Minibinder against a histidine kinase-like ATPase domain protein: mutation notes

The target is a histidine kinase-like ATPase domain-containing protein from Lentzea.

Target sequence: MSPLTEAVFSLPENDQRGGVALARDFARRTALVCGYRGNHEDVVLVVNELATNAVRHGSGRAVVRLFVGADQVLVEVSDDATDLGPRAGGWGLRLVATLGESWGFTERAGQKVVWCELTA
Starting binder sequence: PYLRITVEYVIDDNGNGVIKIYVEEVDDGKKKRMLIPVFVIPDDDDDDDVEAFLRFFTFLLALLRAIRRQ

This is the structural model for those sequences.
């Protein structure tokens, strides 16, 4: 596959310092600079929902990973939660399911990862 | 090979936000890391430091992608 840009934003453990809001700005700037041809605000919305979920319901530090190409973006949000189960399917994930081409969750290196693929 | 830029936002023991930026070239499990200057975000009502970070991040990302196209 052609080289993609991976942009990573690691949030503080304390939601009170605007980590999710900064993650949104990070995502918006990344989609713009990397030339994603799809809807940039959809990327921002997915990041907001996944990061908010990780901060509210996860453990440890939430980490946002964006893999940005011209025609697709993969959004991954991970945390140290040990429960990979149905909690990930709740609230903001209905929006993610609506916006994303696909989404899911997995475990990687002992961390819960929730992901969403957007296409242009 | 791909380019990874990492922004790490942490709260220091004085309550200030600290933003660290790392740039890595990742090639099949091998990587070369470079640390870029740190931004400090005081716990106050002034957003100037956050905007300075965002401008720098935007510039840095654009620069790194331009270099890779050479």
């Amino acid at each position: 596959m052609s080289p993609l840009t991976e942009a990573v934003f690691s949030l503080p453990e304390n939601d009170q310092r605007g980590g999710v809001a900064l993650a949104r700005d990070f995502a918006r700037r990344t989609a713009l600079v990397c030339g994603y041809r799809g809807n940039h605000e959809d990327v921002v919305l997915v990041v907001n929902e996944l990061a908010t979920n990780a901060v509210r319901h996860g453990s440890g530090r939430a980490v946002v990973r964006l893999f940005v190409g011209a025609d697709q973006v993969l959004v991954e949000v991970s945390d140290d939660a040990t429960d990979l189960g149905p909690r990930a399917g709740g609230w903001g994930l209905r929006l993610v399911a609506t916006l994303g081409e696909s989404w899911g969750f997995t475990e990687r290196a002992g961390q819960k990862v929730v992901w969403c693929e957007l296409t242009a | 090979p791909y380019l990874r830029i990492t922004v790490e936002y942490v709260i220091d023991d004085n309550g200030n936000g600290v933003i660290k930026i790392y740039v890595e070239e990742v090639d099949d499990g091998k990587k070369k890391r470079m640390l870029i200057p740190v931004f400090v975000i005081p716990d106050d009502d002034d957003d100037d430091d956050v905007e300075a970070f965002l401008r720098f991040f935007t510039f840095l990302l654009a620069l790194l992608r331009a270099i890779r196209r050479q």

Structures and outcomes here are all computed, not measured; the effects on binding are predictions and may be mistaken.

1. The first candidate carried one mutation, Leu3→Met, in the binder's first strand. Compared with the running best, which at this point was the starting design, it is predicted to preserve affinity for the target. Leu3 had paired backbone to backbone with target Glu6. Met3 lost that pairing and sat only loosely near target Thr5 and Glu6, and the hydrogen bond from binder Arg65 to target Thr5 disappeared as well. Leucine and methionine are both nonpolar and similar in size, which may be why the exchange was tolerated, though the contacts do not explain why the lost hydrogen bonds cost nothing. The starting design stayed the running best.

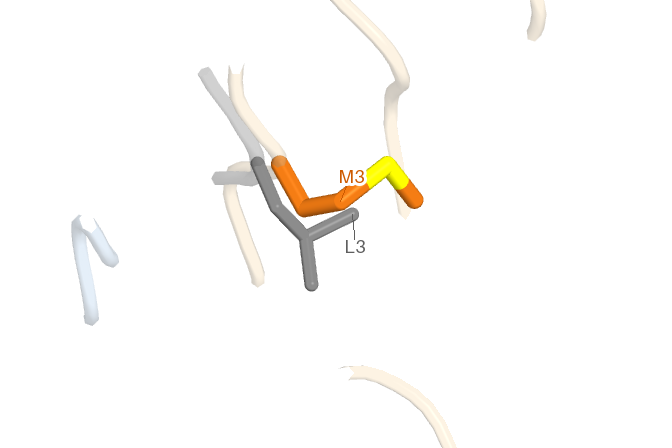
Close-up of Leu3→Met, with the old side chain in gray and the new one in orange; target residues are shown in blue where drawn, but none is close enough to appear here. Here and below, any dashes link polar atoms that lie close in one sampled model; some don't hold up in repeat predictions, and the text doesn't count them.

2. This candidate combined Gly17→Ala, in the binder's second strand, with Ala62→Gly, in its helix. Predicted affinity after the pair stands below that of the running best. Gly17 had no lasting contact with the target, and Ala17 only grazed target Arg17. At position 62, both the old alanine and the new glycine made slight contact with target Val33. The clearer change was elsewhere: binder Glu8 lost its packing against target Ser10 and its salt bridge with target Arg61. Losing that charge pair may have contributed to the decline, but the two mutations were not separated. Neither was carried forward.

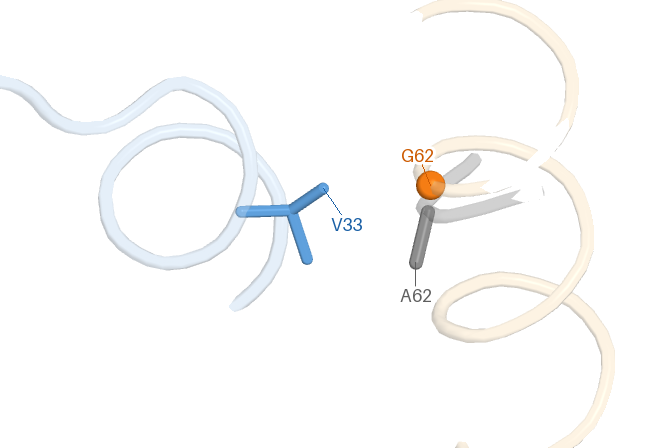
Close-up of Ala62→Gly, with target Val33 drawn.

3. Here Glu8→Tyr, in the first strand, was paired with Thr58→Tyr, in the helix. The variant's affinity for the target is estimated to be far lower than that of the running best. Glu8 had packed against target Ser10 and formed a salt bridge with target Arg61, while Thr58 had hydrogen-bonded to target Arg29. With two tyrosines in their place, the model no longer settled on a reliable placement against the target, so no new contacts can be described. Tyrosine has no negative charge to offer Arg61 and is much bulkier than threonine; either change could have been responsible. The starting design remained the running best.

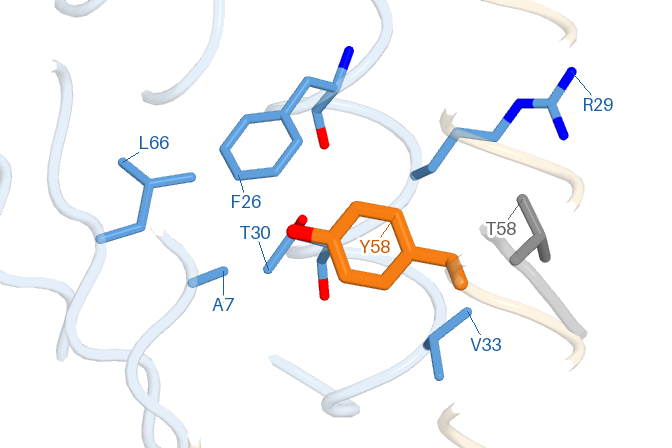
Close-up of Thr58→Tyr, the variant laid onto the earlier design's pose, with target Ala7, Phe26, Arg29, Thr30, Val33 and Leu66 drawn.

4. The next candidate had a single mutation, Val7→Pro, in the middle of the first strand. Compared with the running best, it is predicted to reduce affinity for the target by a large margin. Val7 had paired through its backbone with target Val8 and Ser10, and its side chain had packed against target Phe9 and Phe26. The proline variant gave no dependable bound pose. Proline fits poorly inside a strand and can make fewer backbone hydrogen bonds, which probably undermined the pairing between binder and target. The mutation was dropped.

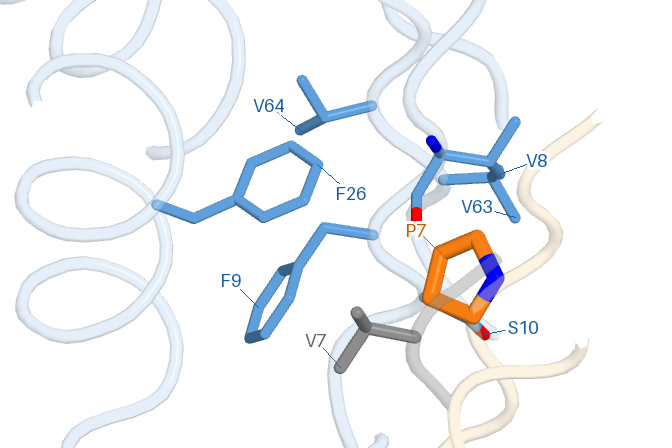
Close-up of Val7→Pro, the variant laid onto the earlier design's pose, with target Val8, Phe9, Ser10, Phe26, Val63 and Val64 drawn.

5. Phe53→Thr changed a residue near the start of the binder's helix. Predicted affinity after this mutation stands far below that of the running best. Phe53 had packed against target Leu22. With threonine there, the modelled complex could no longer be placed with confidence. Threonine is smaller and more polar than phenylalanine, so it was probably a poor substitute against a nonpolar leucine. The starting design was still the running best.

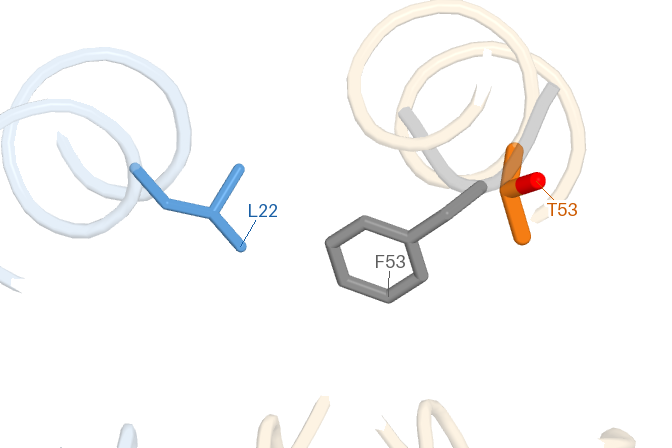
Close-up of Phe53→Thr, the variant laid onto the earlier design's pose, with target Leu22 drawn.

6. Thr6→Val was a single mutation in the first strand. The variant's affinity for the target is estimated to be higher than that of the running best. Thr6 had packed against target Val8, and Val6 did the same. Around it, the backbone of binder Pro42 gained a hydrogen bond to target Arg17, binder Arg65 packed against target Val33, and the side chain of binder Arg68 hydrogen-bonded to the backbone of target Leu4. In exchange, binder Ile5 lost its backbone pairing with target Glu6 and its packing on target Ala7, and binder Val7 lost contact with target Phe26. Valine is close to threonine in size but wholly nonpolar, which may suit a valine neighbor better. Val6 was carried forward in the new running best.

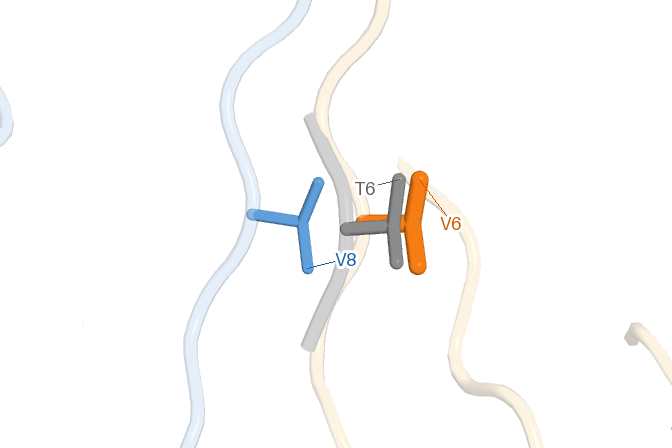
Close-up of Thr6→Val, with target Val8 drawn.

7. Built on the Val6 design, this candidate joined Tyr9→Asn, in the first strand, to Arg55→Glu, in the helix. Compared with the running best, the pair is predicted to reduce affinity for the target severely. Tyr9 had packed against target Phe9, Pro12, Gly19 and Leu22, paired by backbone with target Ser10, and made hydrogen bonds to target Arg61 through its backbone and to the backbone of target Arg17 through its side chain. Arg55 had only skimmed target Arg29. No trustworthy pose remained after the changes. Asparagine is small and polar, and so unlikely to replace tyrosine's broad packing, but the share owed to Glu55 is unknown. The Val6 design stayed the running best.

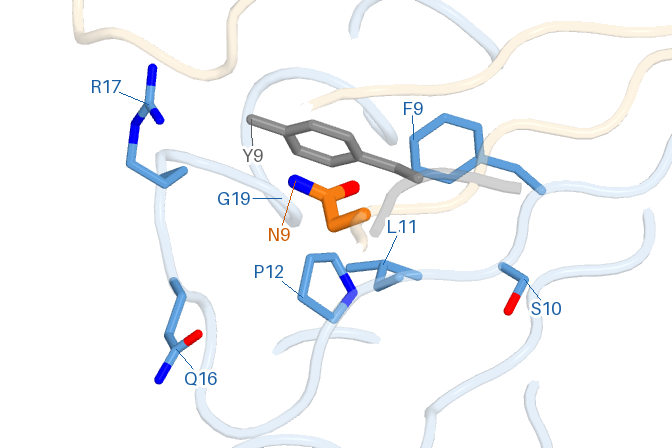
Close-up of Tyr9→Asn, the variant laid onto the earlier design's pose, with target Phe9, Ser10, Leu11, Pro12, Gln16, Arg17 and Gly19 drawn.

8. Leu64→Ile was a single mutation toward the end of the helix. Predicted affinity afterwards stands level with that of the running best. Leu64 had made only a glancing contact with target Thr5, and Ile64 made no lasting one. The two side chains are nonpolar and equal in size, and with so little contact at stake, a small effect is unsurprising. The mutation was not carried forward.

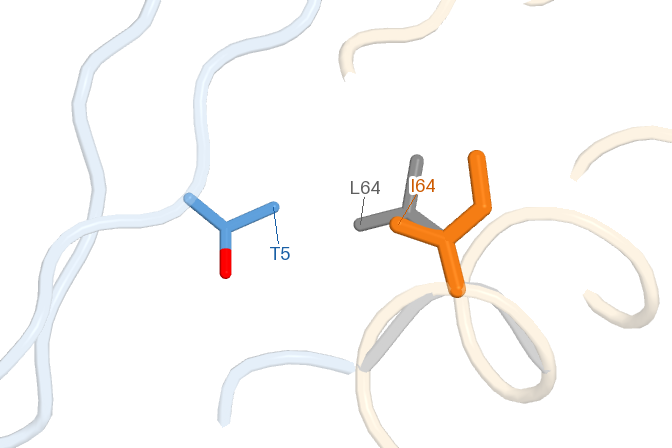
Close-up of Leu64→Ile, with target Thr5 drawn.

9. Two helix mutations came together here, Phe57→Met and Leu61→Glu. The double variant's affinity for the target is estimated to be far lower than that of the running best. Phe57 had packed against target Phe26 and Arg29; Met57 packed against target Asp25 instead. Leu61 had packed against target Thr30 and Val33; Glu61 kept Val33, added packing and a salt bridge with target Arg29, and lost Thr30. Binder Val7 and Leu60 now touched target Phe26, and binder Phe56 touched target Leu22. Against those gains, binder Glu51 lost its own salt bridge with Arg29, binder Leu54 its packing on Asp25, and binder Arg4 its packing on target Val8. The new charge pair may thus have mostly replaced an old one while nonpolar packing was given up, though neither mutation was tested alone. The Val6 design remained the running best.

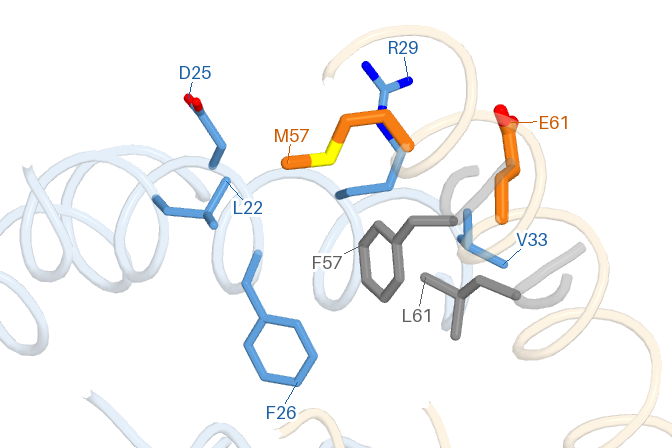
Close-up of Phe57→Met and Leu61→Glu, the old binder laid onto the new pose, with target Leu22, Asp25, Phe26, Arg29 and Val33 drawn.

10. This candidate paired Glu8→Asp, in the first strand, with Pro37→Asp, in the third. Compared with the running best, it is predicted to enhance affinity for the target by a large margin. In the Val6 design, Glu8 was only loosely in touch with target Ser10 and Arg61. Asp8 formed a salt bridge with Arg61. Position 37 had no lasting target contact before or after. The shorter acid keeps the negative charge and may simply fit better beside Arg61, but a contribution from Asp37 cannot be excluded. Both mutations were carried forward with Val6 as the new running best.

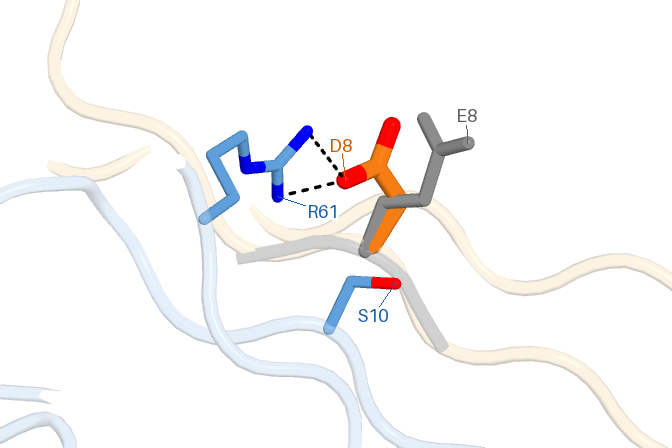
Close-up of Glu8→Asp, with target Ser10 and Arg61 drawn.

11. Asp44→Leu, in the loop before the helix, was combined with Arg65→Ile, near the helix's end. Predicted affinity after both stands about level with that of the running best. Asp44 had no lasting target contact, whereas Leu44 packed against target Gly18. Ile65 kept the packing of Arg65 on target Val33 and Cys34 but lost its hydrogen bond to target Thr5. Binder Tyr2 now packed on target Glu6, while three contacts with target Arg17 vanished: a hydrogen bond from the Tyr9 side chain to its backbone, one from the Ile41 backbone, and packing by Ile11. Retained and added nonpolar packing may have offset the lost polar links. The running best was unchanged.

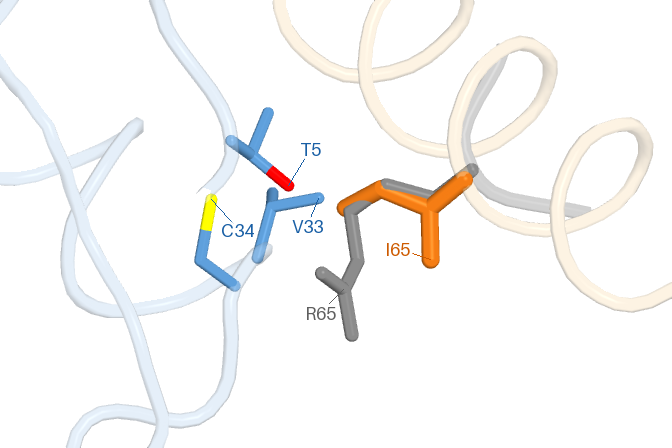
Close-up of Arg65→Ile, with target Thr5, Val33 and Cys34 drawn.

12. Asp8→Asn, in the first strand, came with Asp43→Glu, in the loop before the helix. The variant's affinity for the target is estimated to be far lower than that of the running best. Asp8 had held a salt bridge with target Arg61; Asn8 was left with slight contact to Arg61 and Ser10. Asp43 had packed against and formed a salt bridge with target Arg17, and Glu43 only brushed it. Asparagine is close to aspartate in size but uncharged, so it cannot form that salt bridge. Glutamate keeps the charge on a longer side chain, yet its pairing was lost too, and the damage cannot be divided between the two. Asp8 and Asp43 were kept.

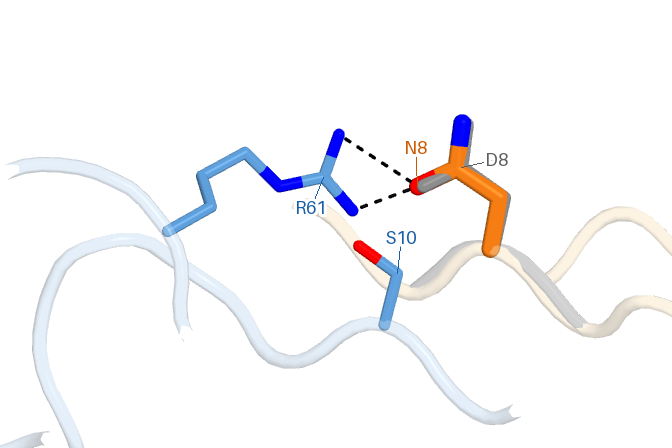
Close-up of Asp8→Asn, with target Ser10 and Arg61 drawn.

13. Thr58→Asp returned to the middle of the helix as a single mutation. Compared with the running best, it is predicted to preserve affinity for the target. Thr58 had hydrogen-bonded to target Arg29 and packed on target Val33. Asp58 packed on both and formed a salt bridge with Arg29. Binder Tyr9 and Asp44 also gained packing on target Arg17, and Ile11 on target Gln16, but the backbone of binder Leu54 lost its hydrogen bond to Arg29. One polar link to Arg29 may largely have been traded for another. Thr58 stayed in the running best.

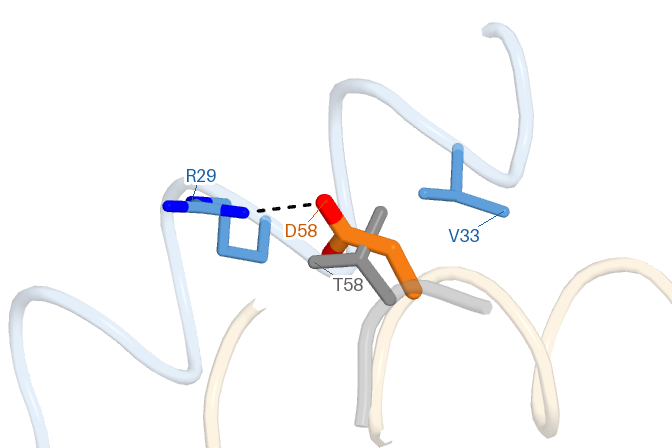
Close-up of Thr58→Asp, with target Arg29 and Val33 drawn.

14. Val10→Asp was a single mutation near the end of the first strand. Predicted affinity after it stands about level with that of the running best. Val10 had made slight contact with target Pro12 and Arg61; Asp10 packed against Arg61 and formed a salt bridge with it. Binder Tyr9 also gained packing on target Arg17, and Ile11 on target Gln16. Asp8 already supplied a negative charge to Arg61, so a second acid may have added little. The mutation was set aside.

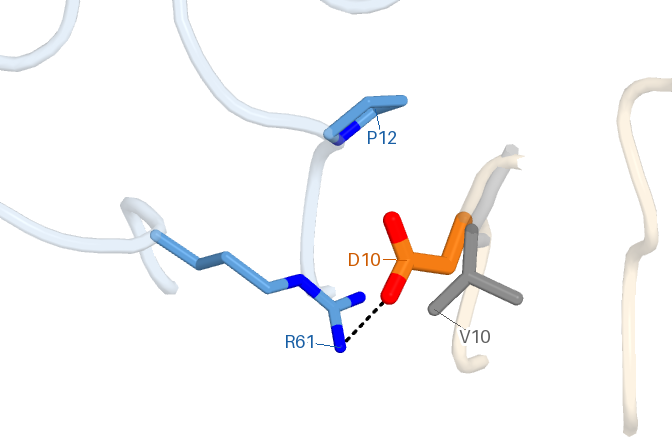
Close-up of Val10→Asp, with target Pro12 and Arg61 drawn.

15. Asn14→Glu changed a loop residue between the first two strands. The variant's affinity for the target is estimated to be close to that of the running best. Neither side chain had a lasting contact with the target; the only recorded difference was new packing of binder Ile11 on target Gln16. The added negative charge probably had no close partner to act on. Asn14 was retained.

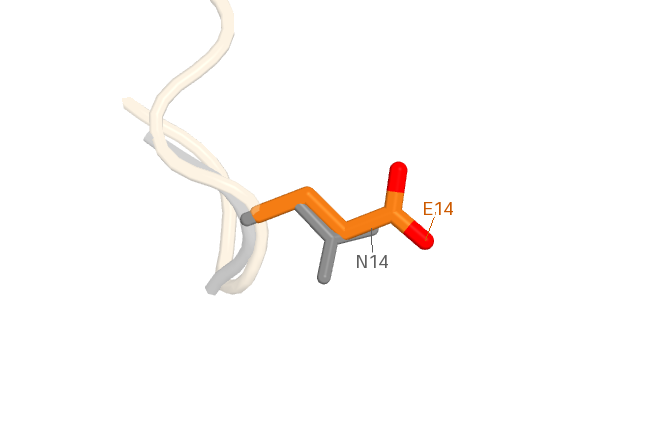
Close-up of Asn14→Glu, with no target residue close enough to be drawn.

16. Ile5→Leu, in the first strand, was joined by Val50→Ile, at the start of the helix. Compared with the running best, the pair is predicted to preserve affinity for the target. Leu5 kept the backbone pairing of Ile5 with target Val8, and Ile50, like Val50, touched target Leu22 only lightly. Both changes swapped one nonpolar side chain for another of similar size, which fits the small effect. Neither was carried forward.

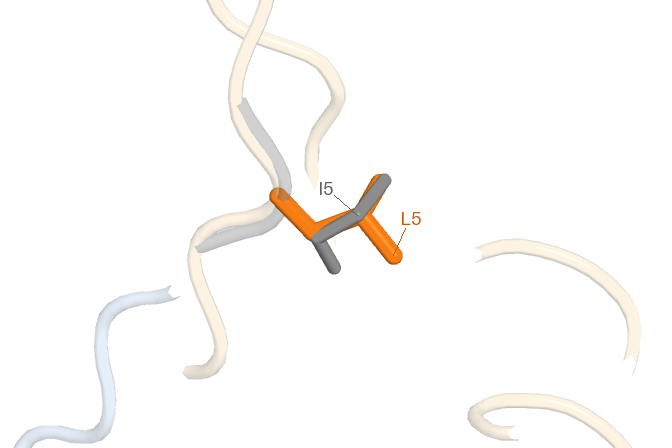
Close-up of Ile5→Leu, with no target residue close enough to be drawn.

17. Two neighboring helix residues changed here, Leu61→Met and Ala62→Val. Predicted affinity after the pair stands about level with that of the running best. Leu61 had packed against target Thr30 and Val33; Met61 kept Val33 and exchanged Thr30 for target Ala7. Ala62 had only skimmed Val33, while the larger Val62 packed against it. The surface stayed nonpolar throughout, which may explain the tolerance, although the extra packing brought no predicted gain. The running best was unchanged.

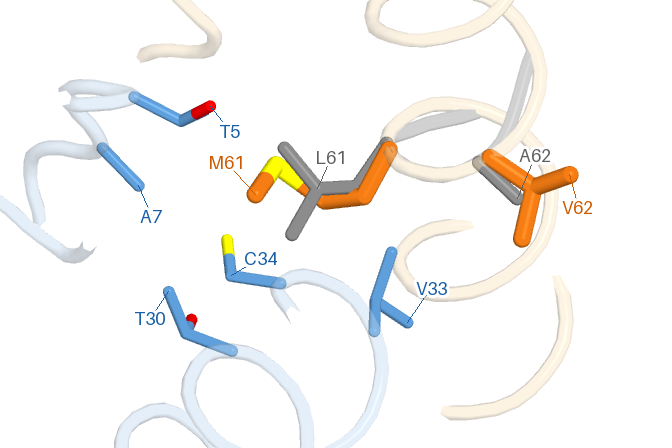
Close-up of Leu61→Met and Ala62→Val, with target Thr5, Ala7, Thr30, Val33 and Cys34 drawn.

18. The last candidate combined Val6→Ile and Tyr9→Phe, both in the first strand. The variant's affinity for the target is estimated to be close to that of the running best. Ile6 packed on target Val8 as Val6 had. Phe9 kept the packing on target Phe9, Pro12, Gly19 and Leu22 and the backbone hydrogen bonds with target Ser10 and Arg61, but lost the side-chain hydrogen bond to the backbone of target Arg17. Binder Ile11 gained packing on target Gln16, and binder Arg4 lost its packing on target Val8. The aromatic ring may matter more here than the hydroxyl. Neither mutation was carried forward.

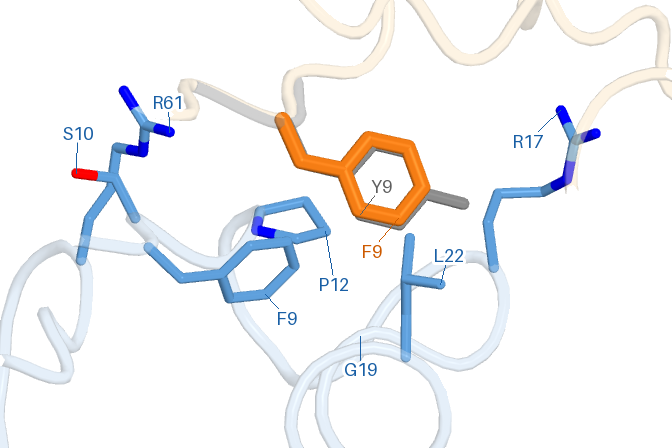
Close-up of Tyr9→Phe, with target Phe9, Ser10, Pro12, Arg17, Gly19, Leu22 and Arg61 drawn.

The overall best is therefore the candidate from paragraph 10, which carries Thr6→Val, Glu8→Asp and Pro37→Asp. Its predicted affinity is far above that of the starting design, and its modelled interface is confident.

Final binder sequence: PYLRIVVDYVIDDNGNGVIKIYVEEVDDGKKKRMLIDVFVIPDDDDDDDVEAFLRFFTFLLALLRAIRRQ

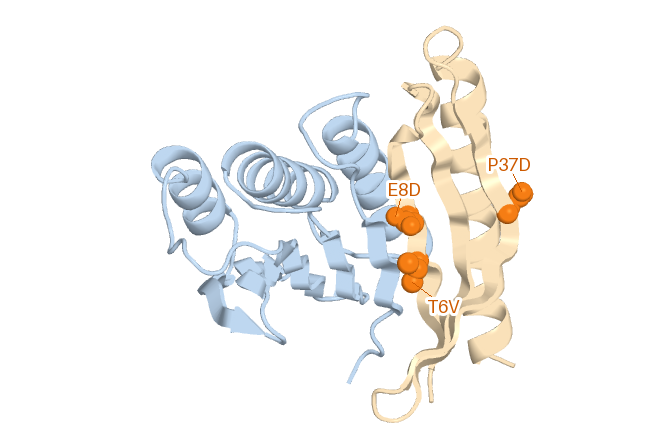
The whole final complex, with the target in pale blue, the binder in pale orange, and the side chains that differ from the start as orange spheres.

What this target wants from a binder, as far as the predictions go, is a strand that pairs with its own edge and a helix that covers its nonpolar patch. In the strand, the predictions favor an unbroken backbone through position 7, where proline was strongly unfavorable. Position 6 favors a nonpolar, branched side chain against target Val8: valine outdid threonine, and isoleucine seemed tolerated alongside another change. Position 9 favors a large aromatic residue; phenylalanine appeared acceptable, while asparagine was part of a pair that failed badly.

Position 8 favors a negative charge facing target Arg61, with aspartate looking better than glutamate. Uncharged replacements there came with large predicted losses, though always beside a second mutation. Asp43 pairs with target Arg17 and is best kept, since even glutamate lost that contact. More acid is not automatically better: new salt bridges from positions 10 and 58 brought no clear predicted gain.

In the helix, position 53 favors a large nonpolar side chain against target Leu22, and threonine was a poor replacement. Positions 57 and 61 are best kept nonpolar, with phenylalanine at 57 the safer choice; methionine seemed tolerated at 61, whereas glutamate there, together with methionine at 57, went with a large loss. Position 58 accepts threonine or aspartate near target Arg29, while tyrosine is a risk. Position 65 can apparently be arginine or isoleucine, as both pack on target Val33 and Cys34. Positions 3, 5, 14, 50 and 64 tolerated the conservative or distant changes tried, so they look like less promising places to seek large gains.